# Mutating an antibody against a bacterial glycogen-binding domain

The target is a bacterial protein containing an AMP-activated protein kinase-type glycogen-binding domain. The binder is an antibody Fv.

Target sequence: MATHNAGKKKVVFSCKANPGDEVFIAGSFNDWEPAAIPLVDEKGDGNFQKTLFLPKGRHEYKFVINGVWSLDTSCPEWTSNGMGSLNSVIDVQ

Starting Fv: VH: QVQLQQSGAELVRPGTSVKVSCKASGYNFTESSIEWIKQRPGQGLEWIGVILPLIGRTNYNEKFRVKATLTADKSSSTAYMQLSSLTSDDSAVYFCARIEDGYWGQGTLVTVSA VL: DIVMTQAAPSVPVTPGESVSISCRSSKSLLRSDGETYLFWFLQRPGQSPQVLIYRASNRHSGVPDRFSGSGSGTAFTLRISRVEAEDVGVYYCMQDYTRRKTFGSGTRLEIK

Co-folded model of the target and the binder:
Amino acid sequence: MATHNAGKKKVVFSCKANPGDEVFIAGSFNDWEPAAIPLVDEKGDGNFQKTLFLPKGRHEYKFVINGVWSLDTSCPEWTSNGMGSLNSVIDVQ
Amino acid sequence: QVQLQQSGAELVRPGTSVKVSCKASGYNFTESSIEWIKQRPGQGLEWIGVILPLIGRTNYNEKFRVKATLTADKSSSTAYMQLSSLTSDDSAVYFCARIEDGYWGQGTLVTVSA
Amino acid sequence: DIVMTQAAPSVPVTPGESVSISCRSSKSLLRSDGETYLFWFLQRPGQSPQVLIYRASNRHSGVPDRFSGSGSGTAFTLRISRVEAEDVGVYYCMQDYTRRKTFGSGTRLEIK
């Protein structure tokens, strides 16, 4: 039986958008696939969430909202991706 | 073409303040951050700090946290650095840049003279 | 802060020769993503710095293949083969491992 959470930490990602929007997260942890990891607005009020289990260390990511890449403005750290845009940065402790 | 155009040279007295501007063009101003770098004549580069214009968030080198104030005006696509309580040690060329992306302003010479 | 050390303040070179410029960091620049957060810049006389190498070994767009970066951990080398007159200037290493970027003191390449 796989212990998929061994050595990983729980991280909750939240994104404010409009009800009915299609919201995903993409990052170093999923090879930047833009439509693989959906966030869910369970209450229909535009608060989209997703829990991921990530290894300790640095991860880069963005949200994809209706096909448009966006920084996580609630995340205090960001970096240039060397390609003319920015990624949000989380350092999982 | 991405350009960062800085304001002109400043000759100022000790104890005063100066504000250097950095006007961005050729890209969406809120999709990148702007960094500031100090270079004294004939010397190396010191990173001052960074501003994310999208939300006005800043991060400073502790050495400059009191000396420098970084701001941005999204409507004019312009970043600013204000230097306060000027001394002769502040005489330098100051660059704005998107460092890793390879876009640097031309530099602004600040000379602090009694 | 991470201290970046460039031990050689200058290196004279004859055009057509090869040269290496060294840089050391006080801490490893390798992150858990497998990337090494070291950059190389050239500042030609009277100009702003320009990026040459990102993430230790990748040439920035438009940089000739005679420039190469190598190294990992705490020790890094910029190699310039077949040096040309246009290569004159000061070469800086920089770390972007922390959100507080720091630069080496620079190595001036001088044509003899």

The site spans the target strands carrying R58 to E60 and W78 to S80, plus neighboring strands and loops. Initially, the heavy chain (HC) gathers around W78 while the light chain (LC) faces R58 and E60. Residues without a chain label are the target's, and antibody numbering is sequential along each chain.

Every structure and binding outcome here is computed, not measured. Each round mutates the incumbent, the best design so far, and is judged against it.

## Round 1: HC R57T, LC R31S

Q: Is binding preserved with HC R57T and LC R31S?

A: No, predicted binding drops. HC R57, in CDR-H2, hydrogen-bonds to the C75 backbone and rests on P76 and W78, while LC R31, in CDR-L1, salt-bridges D91. Shorter side chains probably cannot reach, though the variant has no reliable pose to inspect.

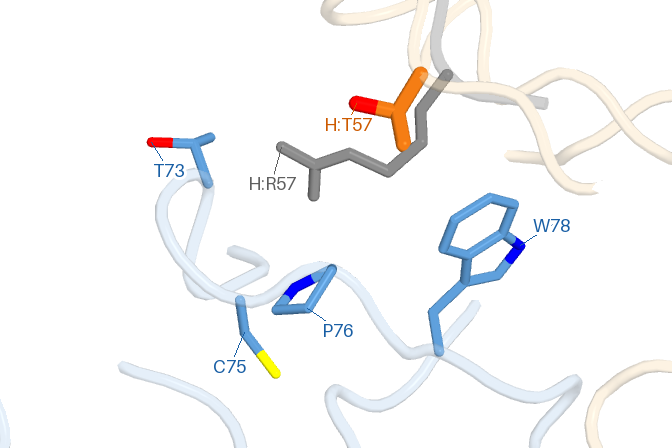
HC R57T beside C75, P76 and W78, with the old side chain gray, the new orange and target residues blue. Dashes in these pictures mark polar contacts in a single prediction; the text follows the consensus of the predictions, so the two can differ.

## Round 2: HC I51R, HC L52E

Q: Do HC I51R and L52E increase binding, decrease it or leave it unchanged?

A: They decrease it, as modelled. HC I51 only grazes W78, but HC L52 nestles against L71 and W78. The pose becomes uncertain, and charges plausibly suit this greasy patch poorly.

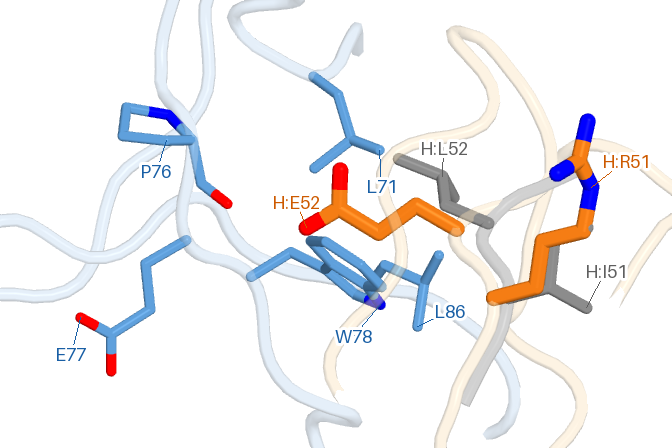
HC I51R and L52E near L71 and W78, laid onto the earlier pose.

## Round 3: LC Y37R, LC R99L

Q: Do LC Y37R and R99L make the binder stick better?

A: Yes, predicted binding improves, making this the incumbent. LC Y37 hydrogen-bonded to R58 and E60, whereas arginine salt-bridges E60 and hydrogen-bonds to T79. In CDR-L3, LC R99 had no steady partner, but leucine lies against E77 and W78. Complementary charge and added nonpolar contact may both help.

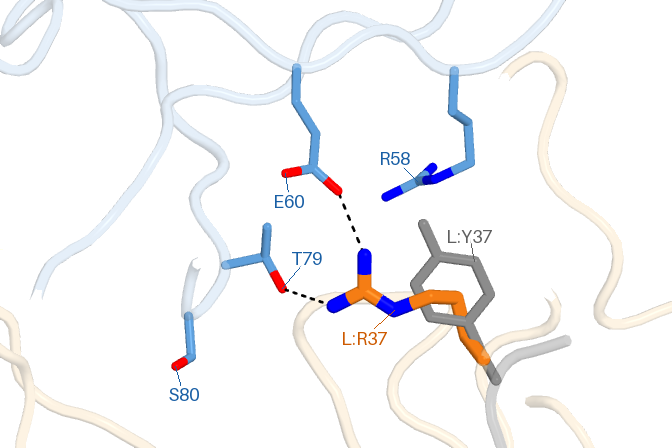
LC Y37R with R58, E60 and T79.

## Round 4: HC S33T, HC E100D

Q: If HC S33T and E100D were the only differences, would binding remain the same?

A: No, it is predicted to fall sharply. HC S33, in CDR-H1, hydrogen-bonds to W78, and HC E100, in CDR-H3, touches S80. No dependable pose emerges, but an extra methyl could crowd W78, or the shorter acid could miss S80.

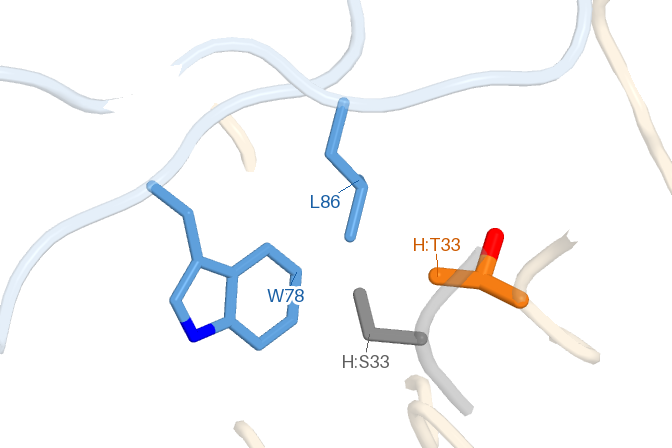
HC S33T near W78 and L86.

## Round 5: HC R57L, LC R31Y

Q: Does binding survive HC R57L and LC R31Y?

A: It weakens in the prediction. The incumbent's HC R57 hydrogen-bonds to the backbone at T73 and C75, which leucine cannot do. Tyrosine also gives up the salt bridge LC R31 now makes with E60. With the pose unresolved, either could be responsible.

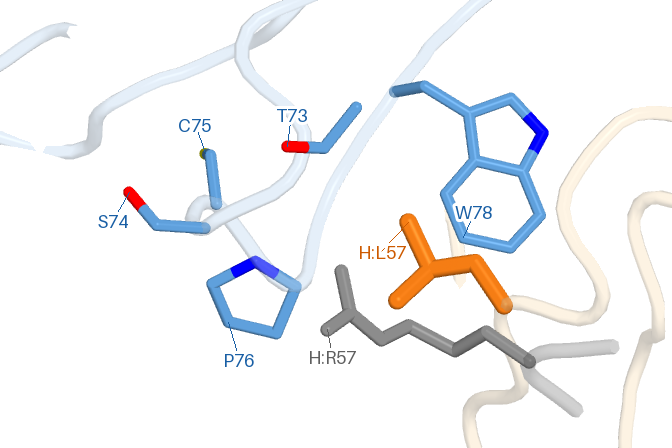
HC R57L beside T73, C75 and W78.

## Round 6: HC S32Y, HC R57V

Q: How would you classify the effect of HC S32Y and R57V?

A: A large predicted decrease. HC S32 merely brushes L86, and tyrosine may not fit there, while valine lacks HC R57's reach and hydrogen-bond donors. No trustworthy placement results.

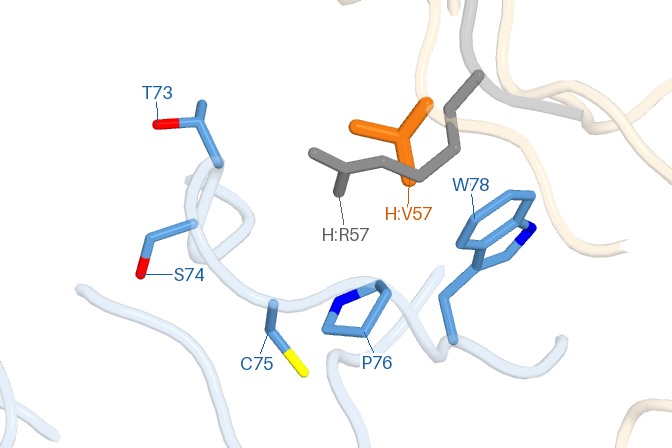
HC R57V beside T73, C75 and W78.

## Round 7: HC S33R, HC R57F

Q: Would HC S33R and R57F tighten the grip?

A: No, modelled binding is much worse. Both original residues touch W78. Arginine may be too large for the serine's spot, and phenylalanine cannot hydrogen-bond to the target backbone. The pose is again uncertain.

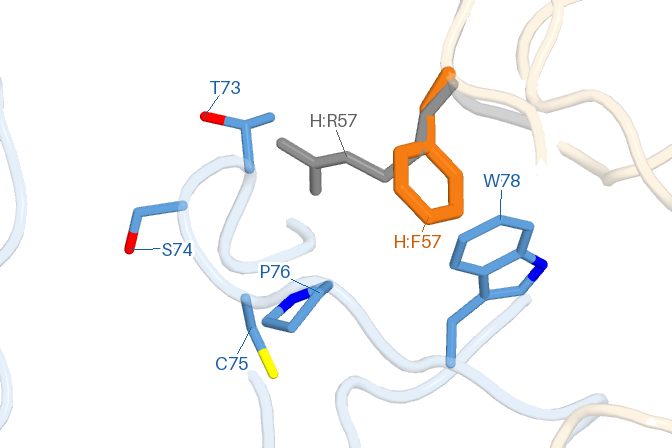
HC R57F near C75 and W78, laid onto the earlier pose.

## Round 8: LC R31Y, LC S32Q

Q: With LC R31Y and S32Q as the only changes, does binding stay the same?

A: No, predicted binding rises greatly, and this becomes the incumbent. LC R31 paired with E60 but crowded the like-charged R58. Tyrosine sheds that repulsion and lies across R58, E60 and V89. LC S32 hydrogen-bonded to the R58 backbone; glutamine holds it backbone to backbone and also reaches P55 and H59.

LC R31Y also appeared in round 5, so that loss may reflect HC R57L, or the tyrosine may need LC Q32.

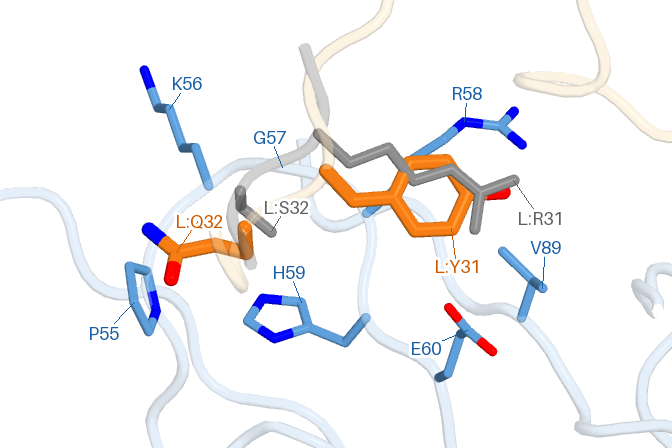
LC R31Y and S32Q with P55, R58, H59, E60 and V89.

## Round 9: HC R57L, LC Y31V

Q: Is binding preserved with HC R57L and LC Y31V?

A: No, it is predicted to be greatly reduced. Leucine still touches P76 and W78 but loses the hydrogen bonds to T73 and C75. Valine keeps only R58 from the tyrosine's footprint, and LC Q32 slips off P55. Both chains appear to loosen.

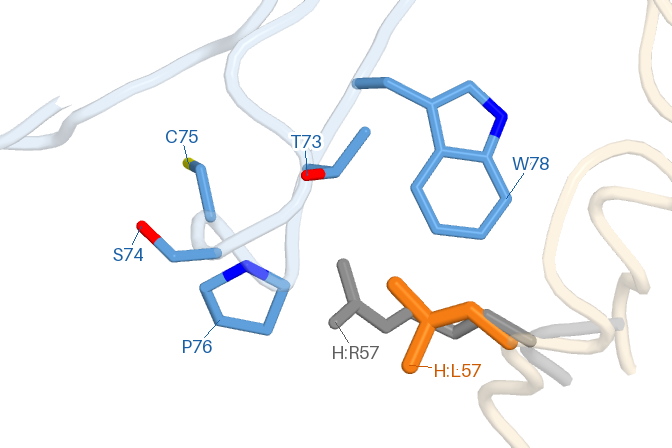
HC R57L beside T73, C75, P76 and W78.

## Round 10: HC V50H, LC L99V

Q: With HC V50H and LC L99V, is binding increased, decreased or unchanged?

A: Greatly decreased, by prediction. Histidine touches W78 as HC V50 did, but is bulkier and more polar. Valine at LC 99 loses the leucine's W78 contact and backbone hydrogen bond to E77. The fit around W78 probably suffers.

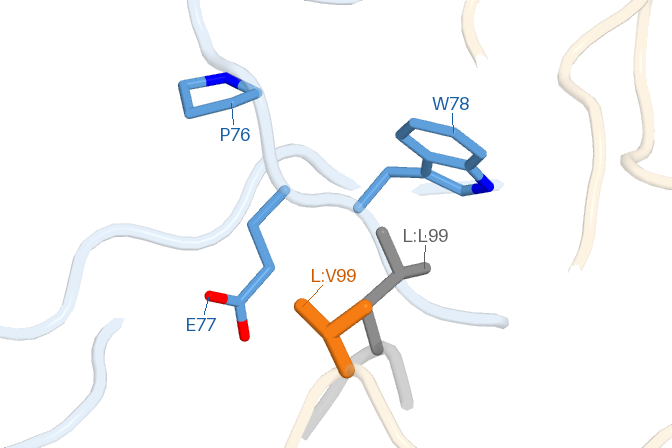
LC L99V beside E77 and W78.

## Round 11: HC I55N, LC L99R

Q: Do HC I55N and LC L99R help the binder stick?

A: No, computed binding is far worse, with no clear pose. HC I55's nonpolar contact with T73 is entrusted to a polar side chain, and LC 99 reverts to the arginine that earlier found no steady partner. Lost packing is a likely cause.

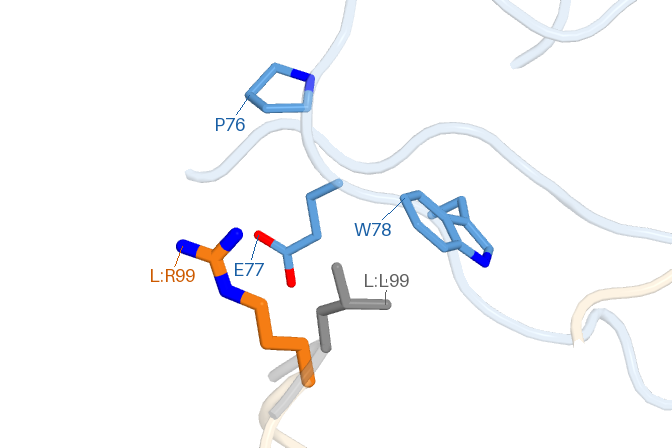
LC L99R beside E77 and W78.

## Round 12: HC R57K, LC Y97R

Q: If only HC R57K and LC Y97R differ, does binding hold steady?

A: No, a steep drop is predicted. Lysine keeps HC R57's charge but lacks its flat, multi-donor tip. LC Y97, in CDR-L3, leans on R58, which could repel an arginine. Without a settled pose, both explanations are tentative.

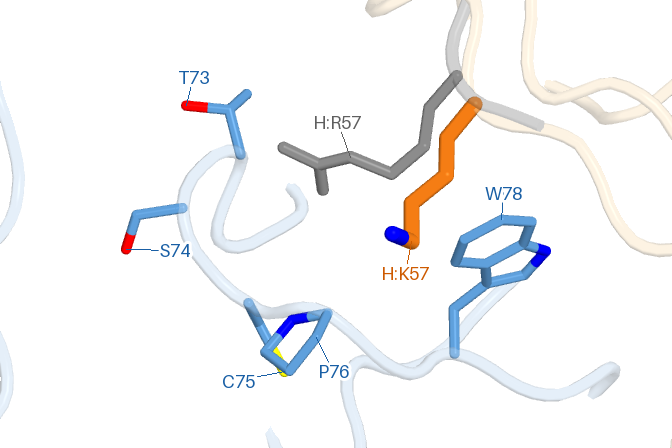
HC R57K beside T73, C75 and W78.

## Round 13: LC D33N, LC Y97W

Q: Is binding preserved with LC D33N and Y97W?

A: Preserved and improved in the prediction, giving a new incumbent. LC D33 touched S28 and sat near the like-charged E60; neutral asparagine only skims them. Tryptophan keeps the tyrosine's packing and backbone hydrogen bond with R58, offering a broader ring. Either may help, although LC E35 now approaches E60.

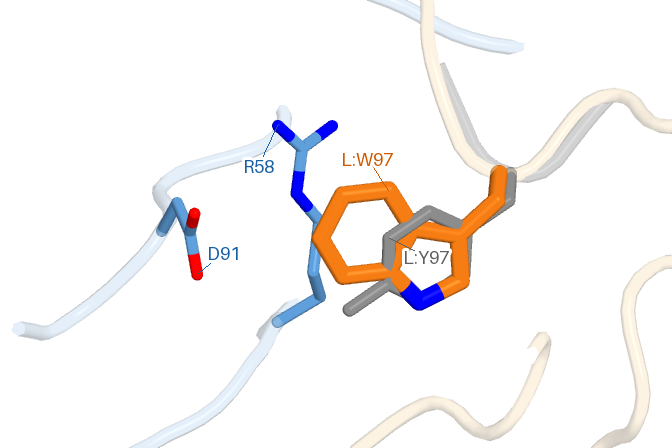
LC Y97W near R58 and D91.

## Round 14: HC E31Q, LC Y31V

Q: How do HC E31Q and LC Y31V classify?

A: As a large predicted decrease. HC 31 hardly touches the G84 to L86 stretch, before or after. Valine again abandons E60 and V89, and LC Q32 loses its hold on P55 and the R58 backbone, making LC Y31V the likelier cause.

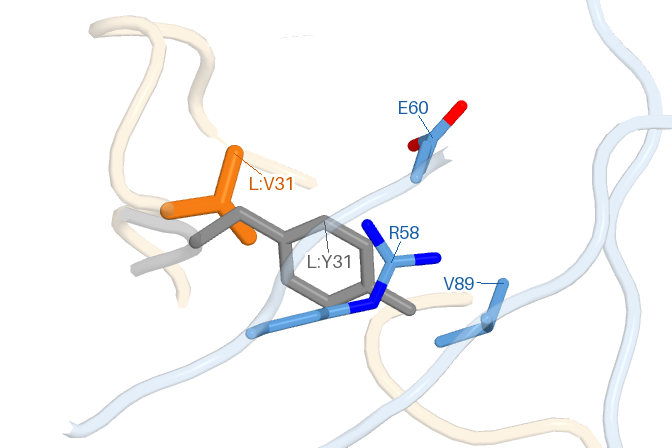
LC Y31V with R58, E60 and V89.

## Round 15: HC S32L, HC R57F

Q: Do HC S32L and R57F improve binding?

A: No, they make predicted binding much worse. The pose shifts: leucine meets G84, and phenylalanine trades the arginine's backbone hydrogen bonds for packing on L71, W78 and L86. HC S33 and V50 leave W78, a loss the new contacts apparently cannot offset.

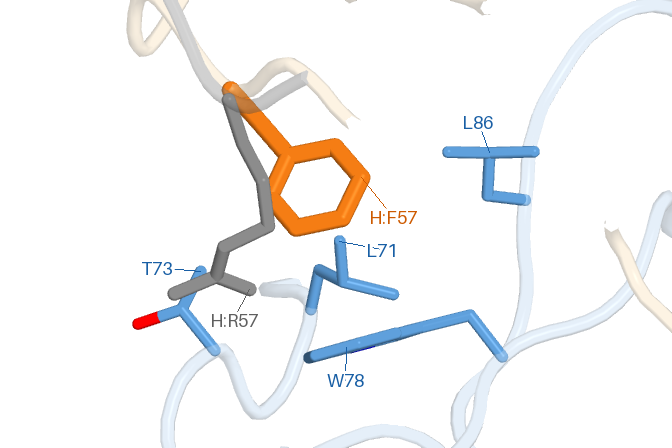
HC R57F with L71, W78 and L86, the old binder laid onto the new pose.

## Round 16: HC D101K, LC Y31P

Q: Would binding remain the same with just HC D101K and LC Y31P?

A: No, modelled binding plunges, leaving no convincing pose. HC D101 hydrogen-bonds to S80, and lysine reverses its charge. Proline removes the ring covering R58, E60 and V89 and may distort CDR-L1.

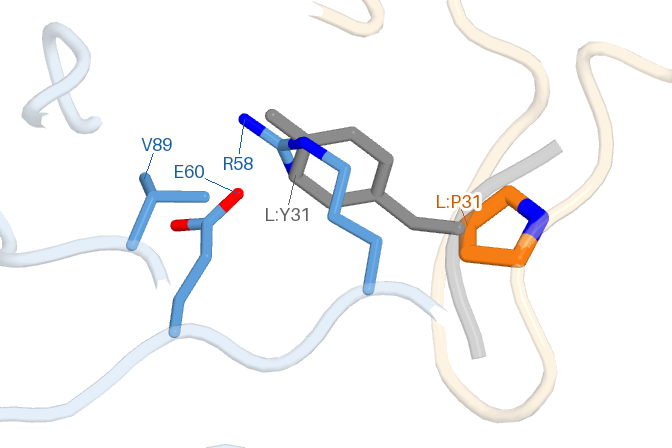
LC Y31P with R58, E60 and V89.

## Round 17: HC S33H, LC Q32E

Q: Is binding retained with HC S33H and LC Q32E?

A: No, it is predicted to fall greatly. The binder shifts, with histidine against S85 and L86 instead of W78. Glutamate gives up P55 and H59, salt-bridging R58 but approaching the like-charged E60. HC D101 also loses its S80 hydrogen bond.

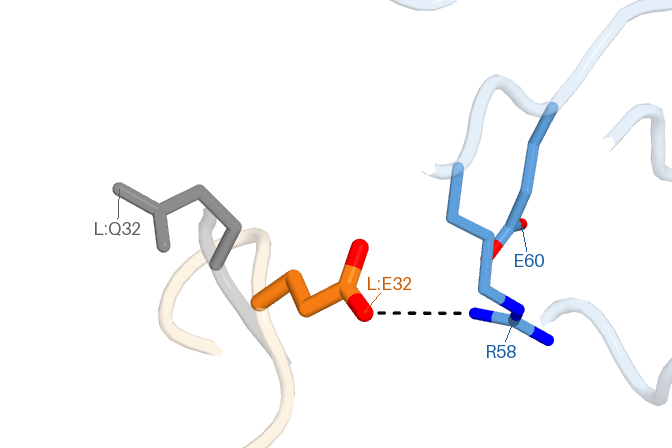
LC Q32E near R58 and E60, the old binder laid onto the new pose.

## What the target wants

The best design comes from round 13 and carries LC R31Y, S32Q, D33N, Y37R, Y97W and R99L. Its interface is confidently modelled, and its predicted binding is far better than the start's.

Final Fv: VH: QVQLQQSGAELVRPGTSVKVSCKASGYNFTESSIEWIKQRPGQGLEWIGVILPLIGRTNYNEKFRVKATLTADKSSSTAYMQLSSLTSDDSAVYFCARIEDGYWGQGTLVTVSA VL: DIVMTQAAPSVPVTPGESVSISCRSSKSLLYQNGETRLFWFLQRPGQSPQVLIYRASNRHSGVPDRFSGSGSGTAFTLRISRVEAEDVGVYYCMQDWTLRKTFGSGTRLEIK

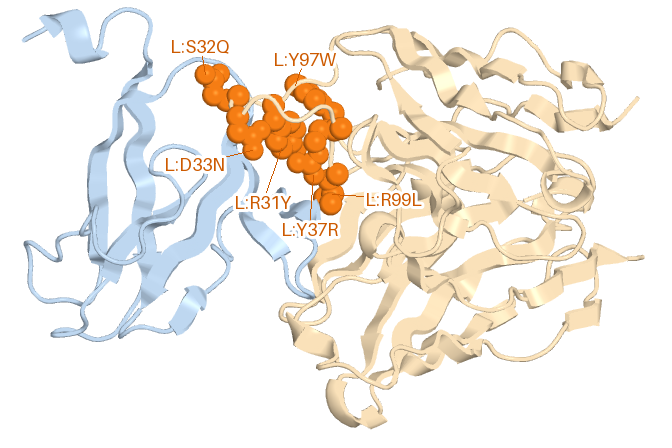
The final complex, target pale blue and binder pale orange, with mutated side chains as orange spheres.

Mutations came in pairs, so individual preferences are inferences. Around W78, the predictions favor a small hydrogen-bonding serine at HC 33 and aliphatic side chains at HC 50, HC 52 and LC 99, with HC I55 on T73. They favor arginine at HC 57, gripping the T73 and C75 backbone: every variant replacing it fares worse. HC E100 and D101 are best kept beside S80.

Around R58 and E60, they favor aromatic rings at LC 31 and 97, neutral amides at LC 32 and 33, and arginine at LC 37 to pair with E60. They discourage shrinking LC 31, crowding or charging the W78 pocket, and placing like charges beside R58 or E60.